The starting design was a 93-residue helical minibinder directed against the large ribosomal subunit protein eL31 from Boreoeutheria. Every structure and binding outcome described here came from computation, with no experimental measurement.

Target sequence: MAPAKKGGEKKKGRSAINEVVTREYTINIHKRIHGVGFKKRAPRALKEIRKFAMKEMGTPDVRIDTRFNKAVWAKGIRNVPYRIRVQLSRKRNDEDSPNKLYTLVTYVPVTTFKNLQTVNVDEN

Starting binder sequence: SKRERALDMLMAYELLAEVYRLKEKGELPDEISPDQEAYLREIAEEGDDEDLIKLLNEAEDSGGDLVDFVDDSVIERQKAYHKEFVALEEEEQ

Backbone model:
Amino acid sequence: MAPAKKGGEKKKGRSAINEVVTREYTINIHKRIHGVGFKKRAPRALKEIRKFAMKEMGTPDVRIDTRFNKAVWAKGIRNVPYRIRVQLSRKRNDEDSPNKLYTLVTYVPVTTFKNLQTVNVDEN
Amino acid sequence: SKRERALDMLMAYELLAEVYRLKEKGELPDEISPDQEAYLREIAEEGDDEDLIKLLNEAEDSGGDLVDFVDDSVIERQKAYHKEFVALEEEEQ
Repeated sequence: MAPAKKGGEKKKGRSAINEVVTREYTINIHKRIHGVGFKKRAPRALKEIRKFAMKEMGTPDVRIDTRFNKAVWAKGIRNVPYRIRVQLSRKRNDEDSPNKLYTLVTYVPVTTFKNLQTVNVDEN
Repeated sequence: SKRERALDMLMAYELLAEVYRLKEKGELPDEISPDQEAYLREIAEEGDDEDLIKLLNEAEDSGGDLVDFVDDSVIERQKAYHKEFVALEEEEQ
């Protein structure tokens, strides 16, 4: 159920670091890799997305889904997408990690970026 | 830096680990593109990862597909670099 604000507006913002949460973002890759030599653009784009995910989800453990990796590399090392729609999912980590949570970065295929905003995604 | 090198190596082995996992499932992994192979070699040389350099050389010398030379050792290495990077990120906080 909703928190104590059931009868009022619900604000969607930062979640507690210990909570499982999923959000969709549109990332401007172009501005994040401005000035990067074109032989390094795709790897640098992935580094910037990882940094973005760490900042937004507050976990140092970020894992890139293969489909996302393929989307960034799809047109070679030089021709990275100008923008990309991503899903960041903070999930429980039961394995050999010092952290209990990690962030999974997944690809969201879209035909247009118009009117796309950051949104929470229902996990169930 | 040590953290950046760990991240570079982690990213390189993530590509290879997925190839192995698909092979283990009996699925056909996508080939590693020439651009990706060149990236892997640059990272391996910068990080002085002799195992990855050896893997790349073996595939190149045979004229074969790098995918065919990927085995389960990449999983172990990916995990090791993953743990190293996460630990270094926590230290930087």

Binder helix 1 lay against a basic target helix. Its E4 and D8 formed salt bridges with target K47, and E14 with R50, while L7 and M11 packed among target P43, L46, K47 and R50. Farther along, binder E18 hydrogen-bonded to target T66, and D30, in a loop, paired with target K70.

On binder helix 2, D35, Q36 and Y39 covered a patch formed by target P43, W73 and I77, and E42 paired with target K40. On helix 4, binder H82, V86, E89 and E90 met the region around target M54, P60 and D61. Each mutant was compared with the parent sequence, the best design up to that point.

## Mutant 1: positions 8 and 39

Changing D to L at position 8 and Y to K at position 39 made predicted binding much weaker. No reliable complex was modelled. Leucine could not replace the salt bridge from binder D8 to target K47, and lysine lacked the ring that had rested on target P43 and W73. Either loss could have been responsible.

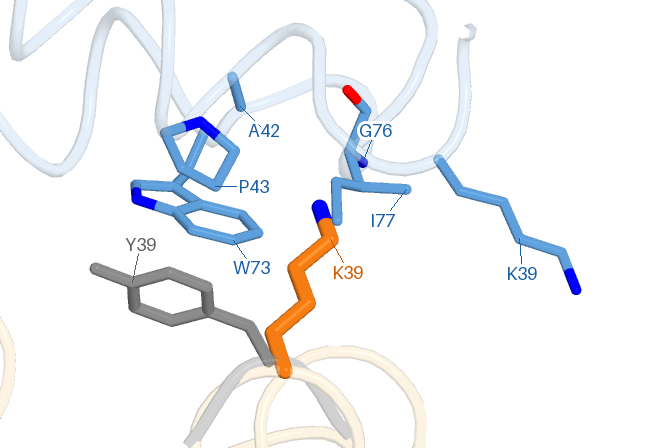
Y to K at position 39, overlaid on the parent pose near target P43 and W73, with the old side chain gray, the new one orange and target residues blue. Dashes in these pictures mark polar contacts in a single prediction; a bond that most other predictions lack is treated as absent in the text.

## Mutant 2: positions 42 and 85

With E to K at position 42 and F to L at position 85, predicted binding was greatly reduced, and the binder's placement became uncertain. Binder E42 had paired with target K40, which a lysine would tend to repel. Binder F85 had only grazed target R50, M54 and P60, but its ring may also have supported the binder's fold.

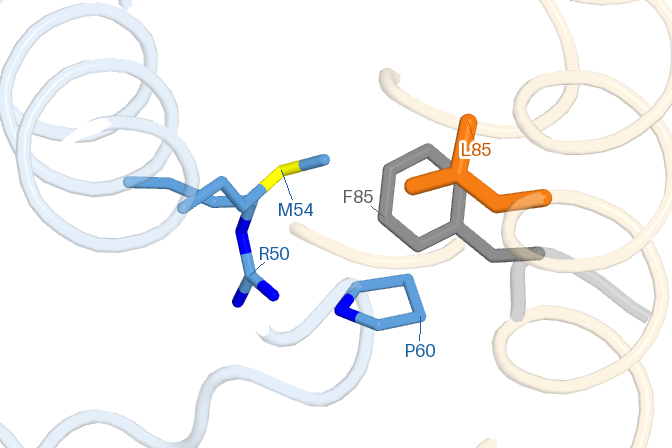
F to L at position 85, beside target R50, M54 and P60.

## Mutant 3: position 4

The single mutation E to D at position 4 weakened predicted binding. Binder E4 had formed a salt bridge with target K47, whereas D4 made no lasting contact. Aspartate carries the same charge but is one methylene group shorter, so the loss was probably a matter of reach.

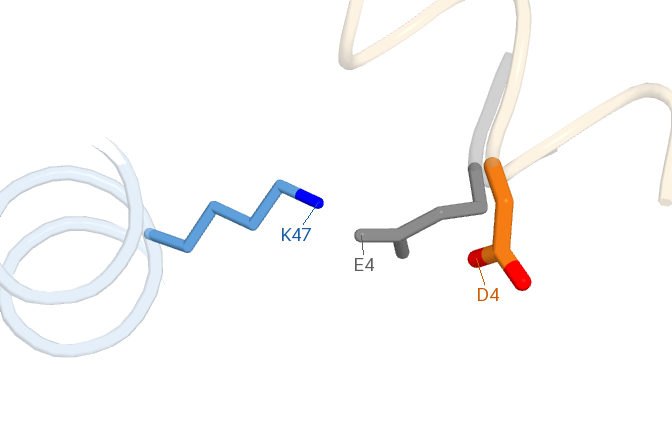
E to D at position 4, with target K47.

## Mutant 4: positions 11 and 14

Predicted binding was far weaker after M to Y at position 11 and E to W at position 14. The flexible binder M11 had fitted against target P43, L46 and K47, and E14 had paired with target R50. The mutant had no dependable pose, perhaps because rigid rings crowded the helix contact, or because tryptophan left the arginine without its partner.

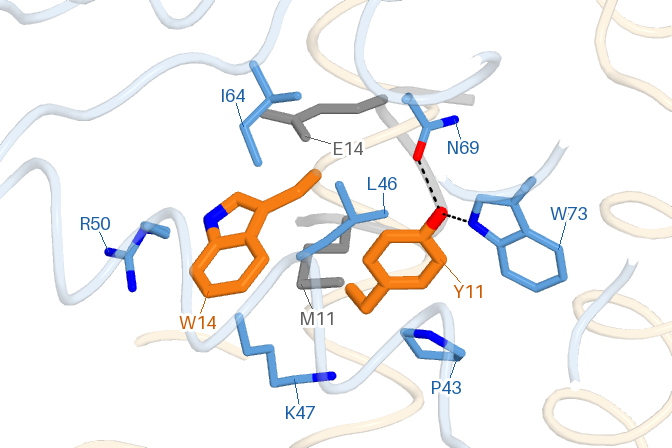
M to Y at position 11 and E to W at position 14, near target P43, L46, K47 and R50.

## Mutant 5: positions 86 and 90

Combining V to A at position 86 with E to R at position 90 reduced predicted binding. Binder V86 had packed against target D61, but the smaller alanine held no contact. Binder R90 lay against target P98, whereas E90 had touched P60 and hydrogen-bonded to N99. Binder E89 also lost target M54, suggesting that helix 4 sat less snugly.

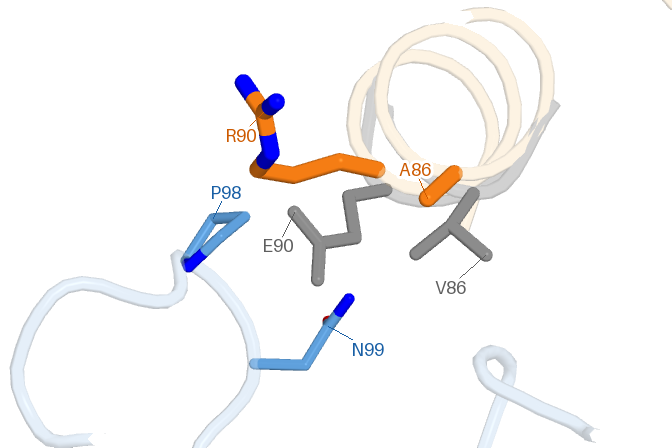
E to R at position 90 and V to A at position 86, with the parent overlaid on the new pose near target P98 and N99.

## Mutant 6: position 42

Changing E to D at position 42 improved predicted binding. The salt bridge from binder E42 to target K40 disappeared, and D42 found no steady partner, so the contacts did not explain the gain. The negative charge did remain near a basic part of the target. This mutant became the parent sequence.

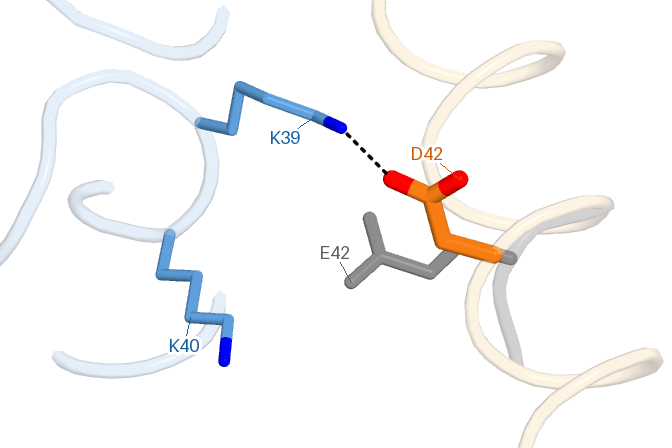
E to D at position 42, near target K39 and K40.

## Mutant 7: positions 36 and 39

The pair Q to R at position 36 and Y to K at position 39 sharply reduced predicted binding. Binder Q36 and Y39 had both packed against target W73, and without them no convincing pose emerged. The mutations removed a ring and brought positive charge toward an already basic surface, either of which could have hurt.

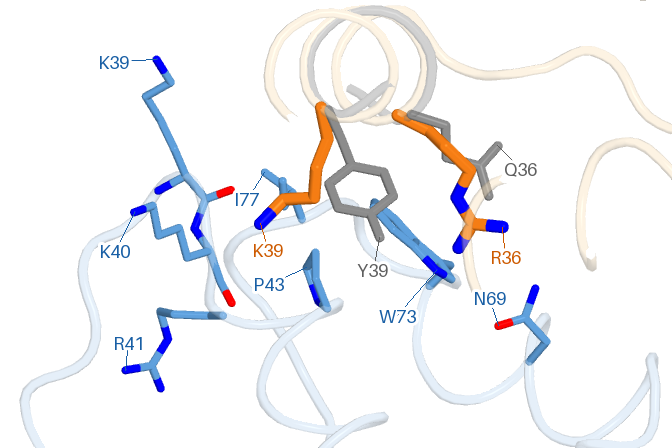
Q to R at position 36 and Y to K at position 39, overlaid on the parent pose near target P43 and W73.

## Mutant 8: position 39

On its own, Y to L at position 39 left predicted binding much weaker. The binder no longer docked reliably. Since leucine is hydrophobic and uncharged, nonpolar character alone appeared insufficient here. Target P43 and W73 probably needed the broad, flat face of an aromatic ring.

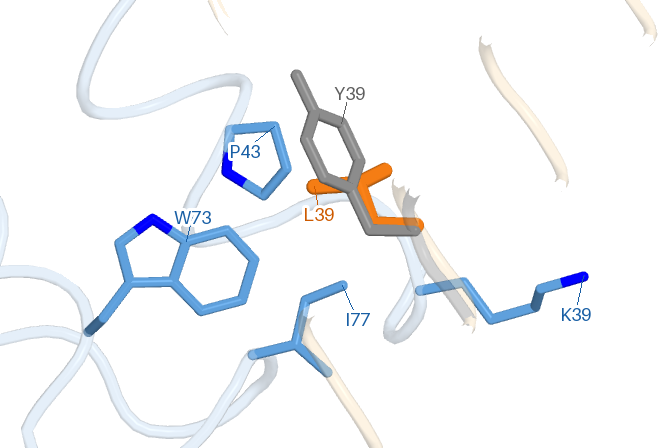
Y to L at position 39, overlaid on the parent pose near target P43, W73 and I77.

## Mutant 9: positions 36 and 42

Predicted binding fell steeply with Q to A at position 36 and D to E at position 42, and no trustworthy pose remained. The second mutation merely restored the starting residue, so this mutant was the starting design with A36. Because that design had docked, the result implicated the loss of binder Q36, whose packing against target W73 alanine was probably too short to reproduce.

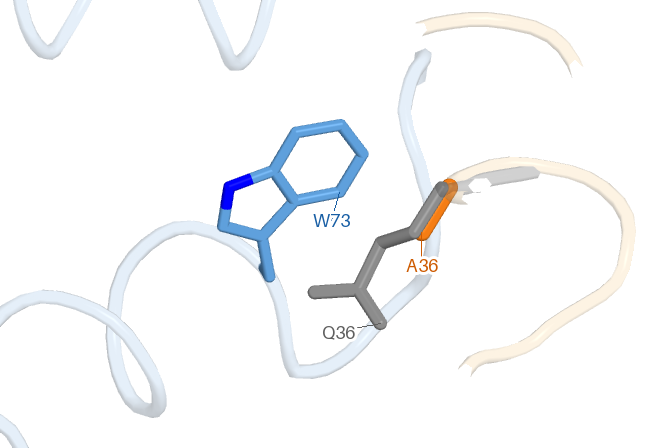
Q to A at position 36, overlaid on the parent pose beside target W73.

## Mutant 10: positions 10 and 39

Introducing L to Y at position 10 and Y to R at position 39 greatly weakened predicted binding. Binder L10 had only brushed target R50, whereas Y39 had been seated on target P43 and W73. The mutant's pose was uncertain. Arginine can stack on aromatic rings but may have been a poor substitute among the target's lysines, although the bulkier Y10 could also have interfered.

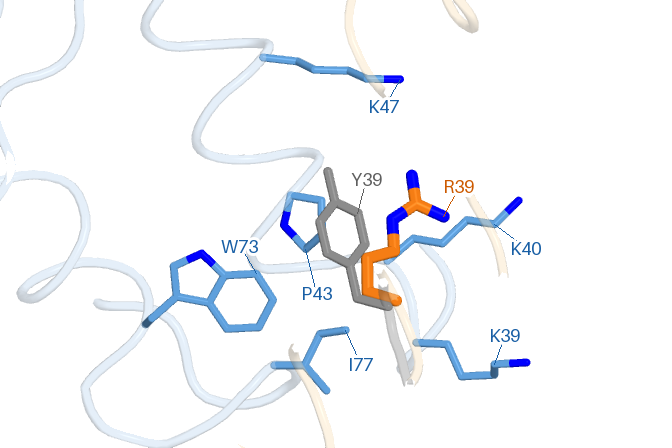
Y to R at position 39, overlaid on the parent pose near target K39, P43 and W73.

## Mutant 11: positions 18 and 86

With E to N at position 18 and V to Y at position 86, predicted binding was weaker. Binder N18 kept the packing against target T66 and added a hydrogen bond that the parent lacked. However, binder Y86 touched only target P60, where valine had touched both P60 and D61. Binder E89 lost target M54 and P60, and E90 lost its hydrogen bond to N99. The large ring may have displaced helix 4, though the mutations were not tested separately.

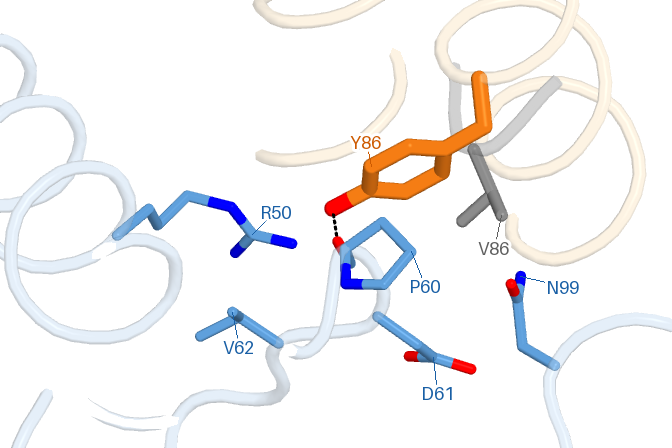
V to Y at position 86, near target P60, D61 and N99.

## Mutant 12: positions 39 and 89

The mutations Y to W at position 39 and E to V at position 89 strengthened predicted binding. Both positions kept their partners: binder W39 packed against target P43 and W73, and V89 against target M54 and P60. Binder E18 regained its hydrogen bond to target T66, and F85 settled against target R50. A wider ring and a nonpolar valine plausibly suited these hydrophobic patches, but neither could be credited alone. Both were carried into the new parent sequence.

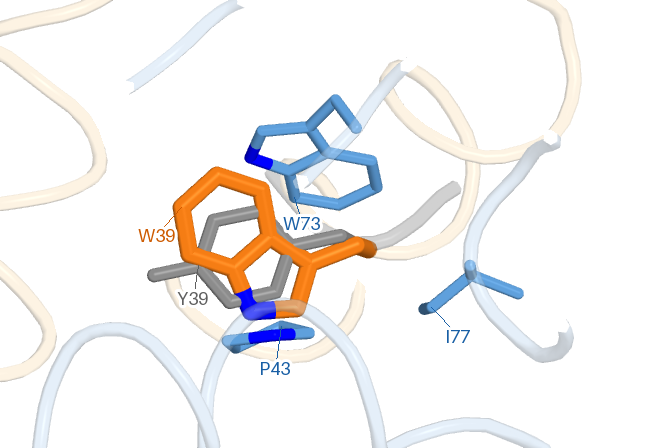
Y to W at position 39, with target P43, W73 and I77.

## Mutant 13: position 39

Changing W to S at position 39 made predicted binding far weaker. Small, polar serine offered little to replace the tryptophan's packing against target P43 and W73, and the binder had no well-defined placement. As with leucine, the result suggested that this site depended on an aromatic side chain.

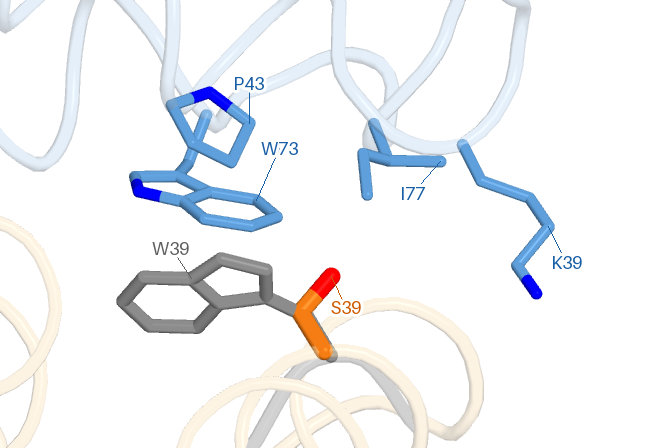
W to S at position 39, overlaid on the parent pose near target P43 and W73.

## Mutant 14: positions 19 and 82

Predicted binding was stronger with V to A at position 19 and H to R at position 82. Binder position 19 made no steady target contact before or after. Binder H82 had hydrogen-bonded to target D61, whereas R82 packed along the strand at D61 and R63. Attraction to the aspartate may have offset the nearby like charge of target R63, and alanine may have stabilized helix 1. Binder F85 lost its packing against target R50, so the contacts gave a mixed explanation. The double mutant became the parent sequence.

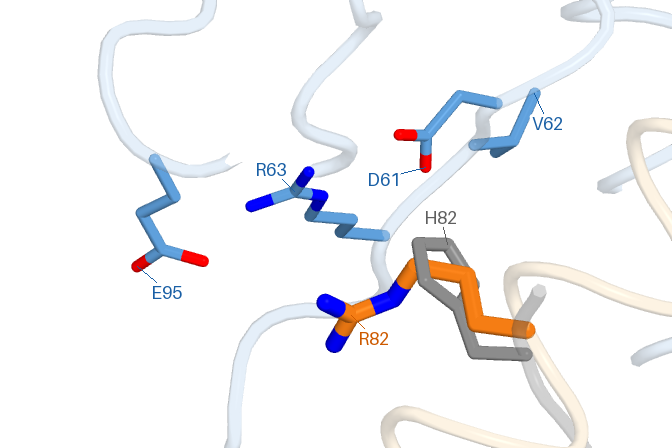
H to R at position 82, near target D61 and R63.

## Mutant 15: positions 67 and 86

After V to A at position 67 and V to I at position 86, predicted binding was essentially unchanged. Binder position 67, in a loop, had no steady target contact in either form. Binder I86 packed against target P60 and D61 just as valine had, suggesting room for a slightly larger branched side chain. The parent sequence was retained.

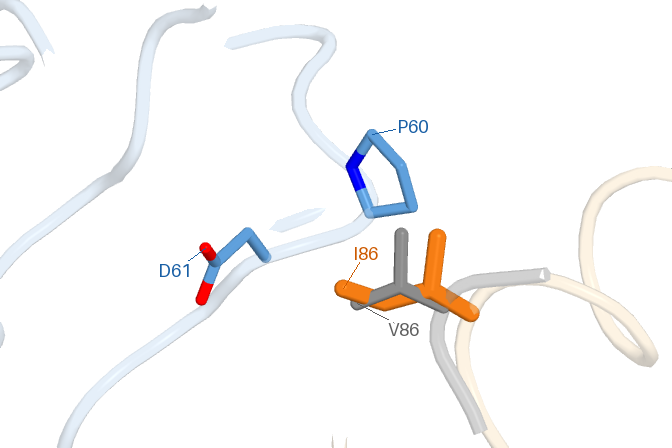
V to I at position 86, with target P60 and D61.

## Mutant 16: positions 22 and 35

Pairing L to W at position 22 with D to V at position 35 greatly reduced predicted binding. Binder L22 had scarcely reached target K70, while W22 packed against and hydrogen-bonded to target T66. Binder V35, however, only skimmed target W73 and I77, and could not accept the hydrogen bond that D35 had received from the I77 backbone. That loss may have outweighed the new contact, or the tryptophan may itself have been disruptive.

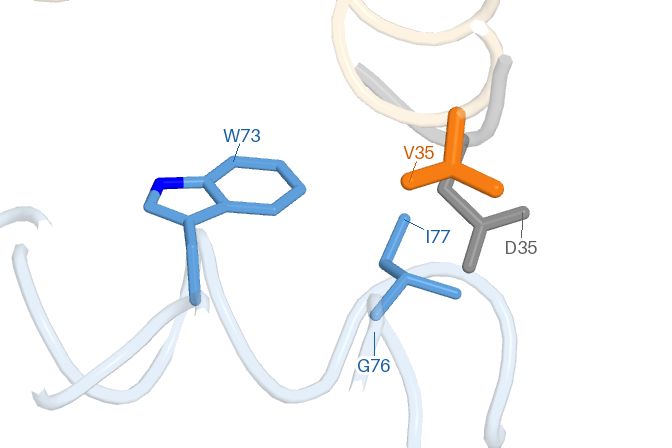
D to V at position 35, near target W73, G76 and I77.

## Mutant 17: positions 14 and 35

Predicted binding was much weaker with E to M at position 14 and D to E at position 35. Binder E35 preserved both the packing and the backbone hydrogen bond at target I77. Binder M14 packed against target I64 and N69 but gave up the salt bridge to R50. The lost charge pair was the likelier cause, although the longer E35 could have introduced strain.

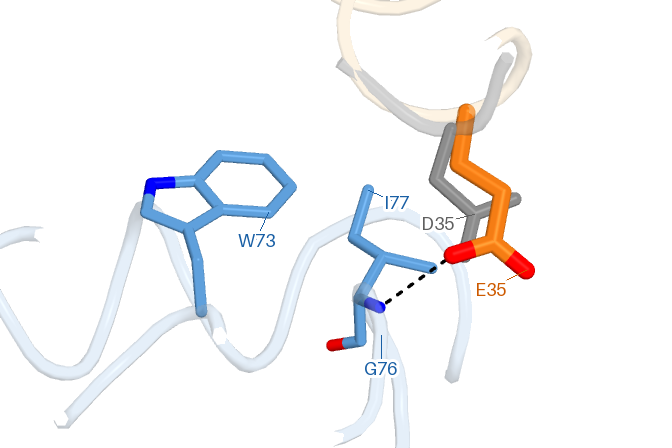
D to E at position 35, near target W73, G76 and I77.

## The resulting design

Mutant 14 was the best design overall, with a confidently modelled interface and much stronger predicted binding than the start. It carried V to A at position 19, Y to W at 39, E to D at 42, H to R at 82 and E to V at 89. In its final model, binder D42 formed a salt bridge with target K39, F85 packed against target M54, and V89 against target P60.

Final binder sequence: SKRERALDMLMAYELLAEAYRLKEKGELPDEISPDQEAWLRDIAEEGDDEDLIKLLNEAEDSGGDLVDFVDDSVIERQKAYRKEFVALVEEEQ

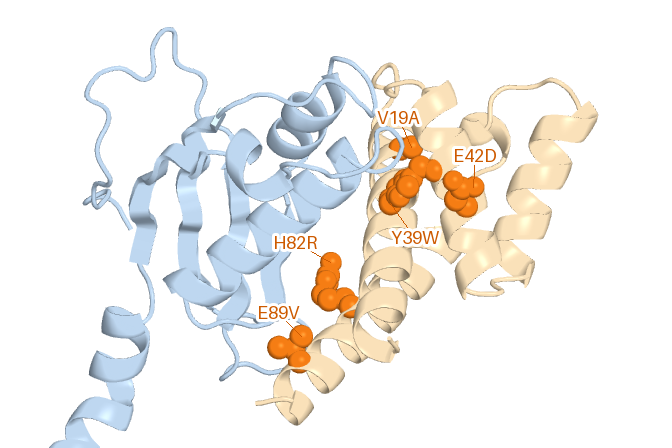
The final complex, with the target pale blue, the binder pale orange and side chains that differ from the start as orange spheres.

## What the target favored

The predictions most clearly favored an aromatic residue, tyrosine or tryptophan, at binder position 39, against target P43 and W73. Beside it they favored glutamine at 36, a hydrogen-bond acceptor at 35 for the target I77 backbone, and aspartate at 42.

Along binder helix 1, they favored glutamate at 4 for reaching target K47 and, on the evidence of double mutants, acids at 8 and 14 and methionine at 11. On helix 4, the preferred designs placed valine or isoleucine at 86, against target P60 and D61. Arginine at 82 and valine at 89 were also favored, though each only alongside another mutation.

The changes to avoid, according to these predictions, were nonaromatic residues at binder position 39 and shorter side chains at 4 or 36. Less certainly, they also included added positive charge on helix 2, large rings at 11 or 14, loss of the acids facing target K47 and R50, and a very small or very large residue at 86.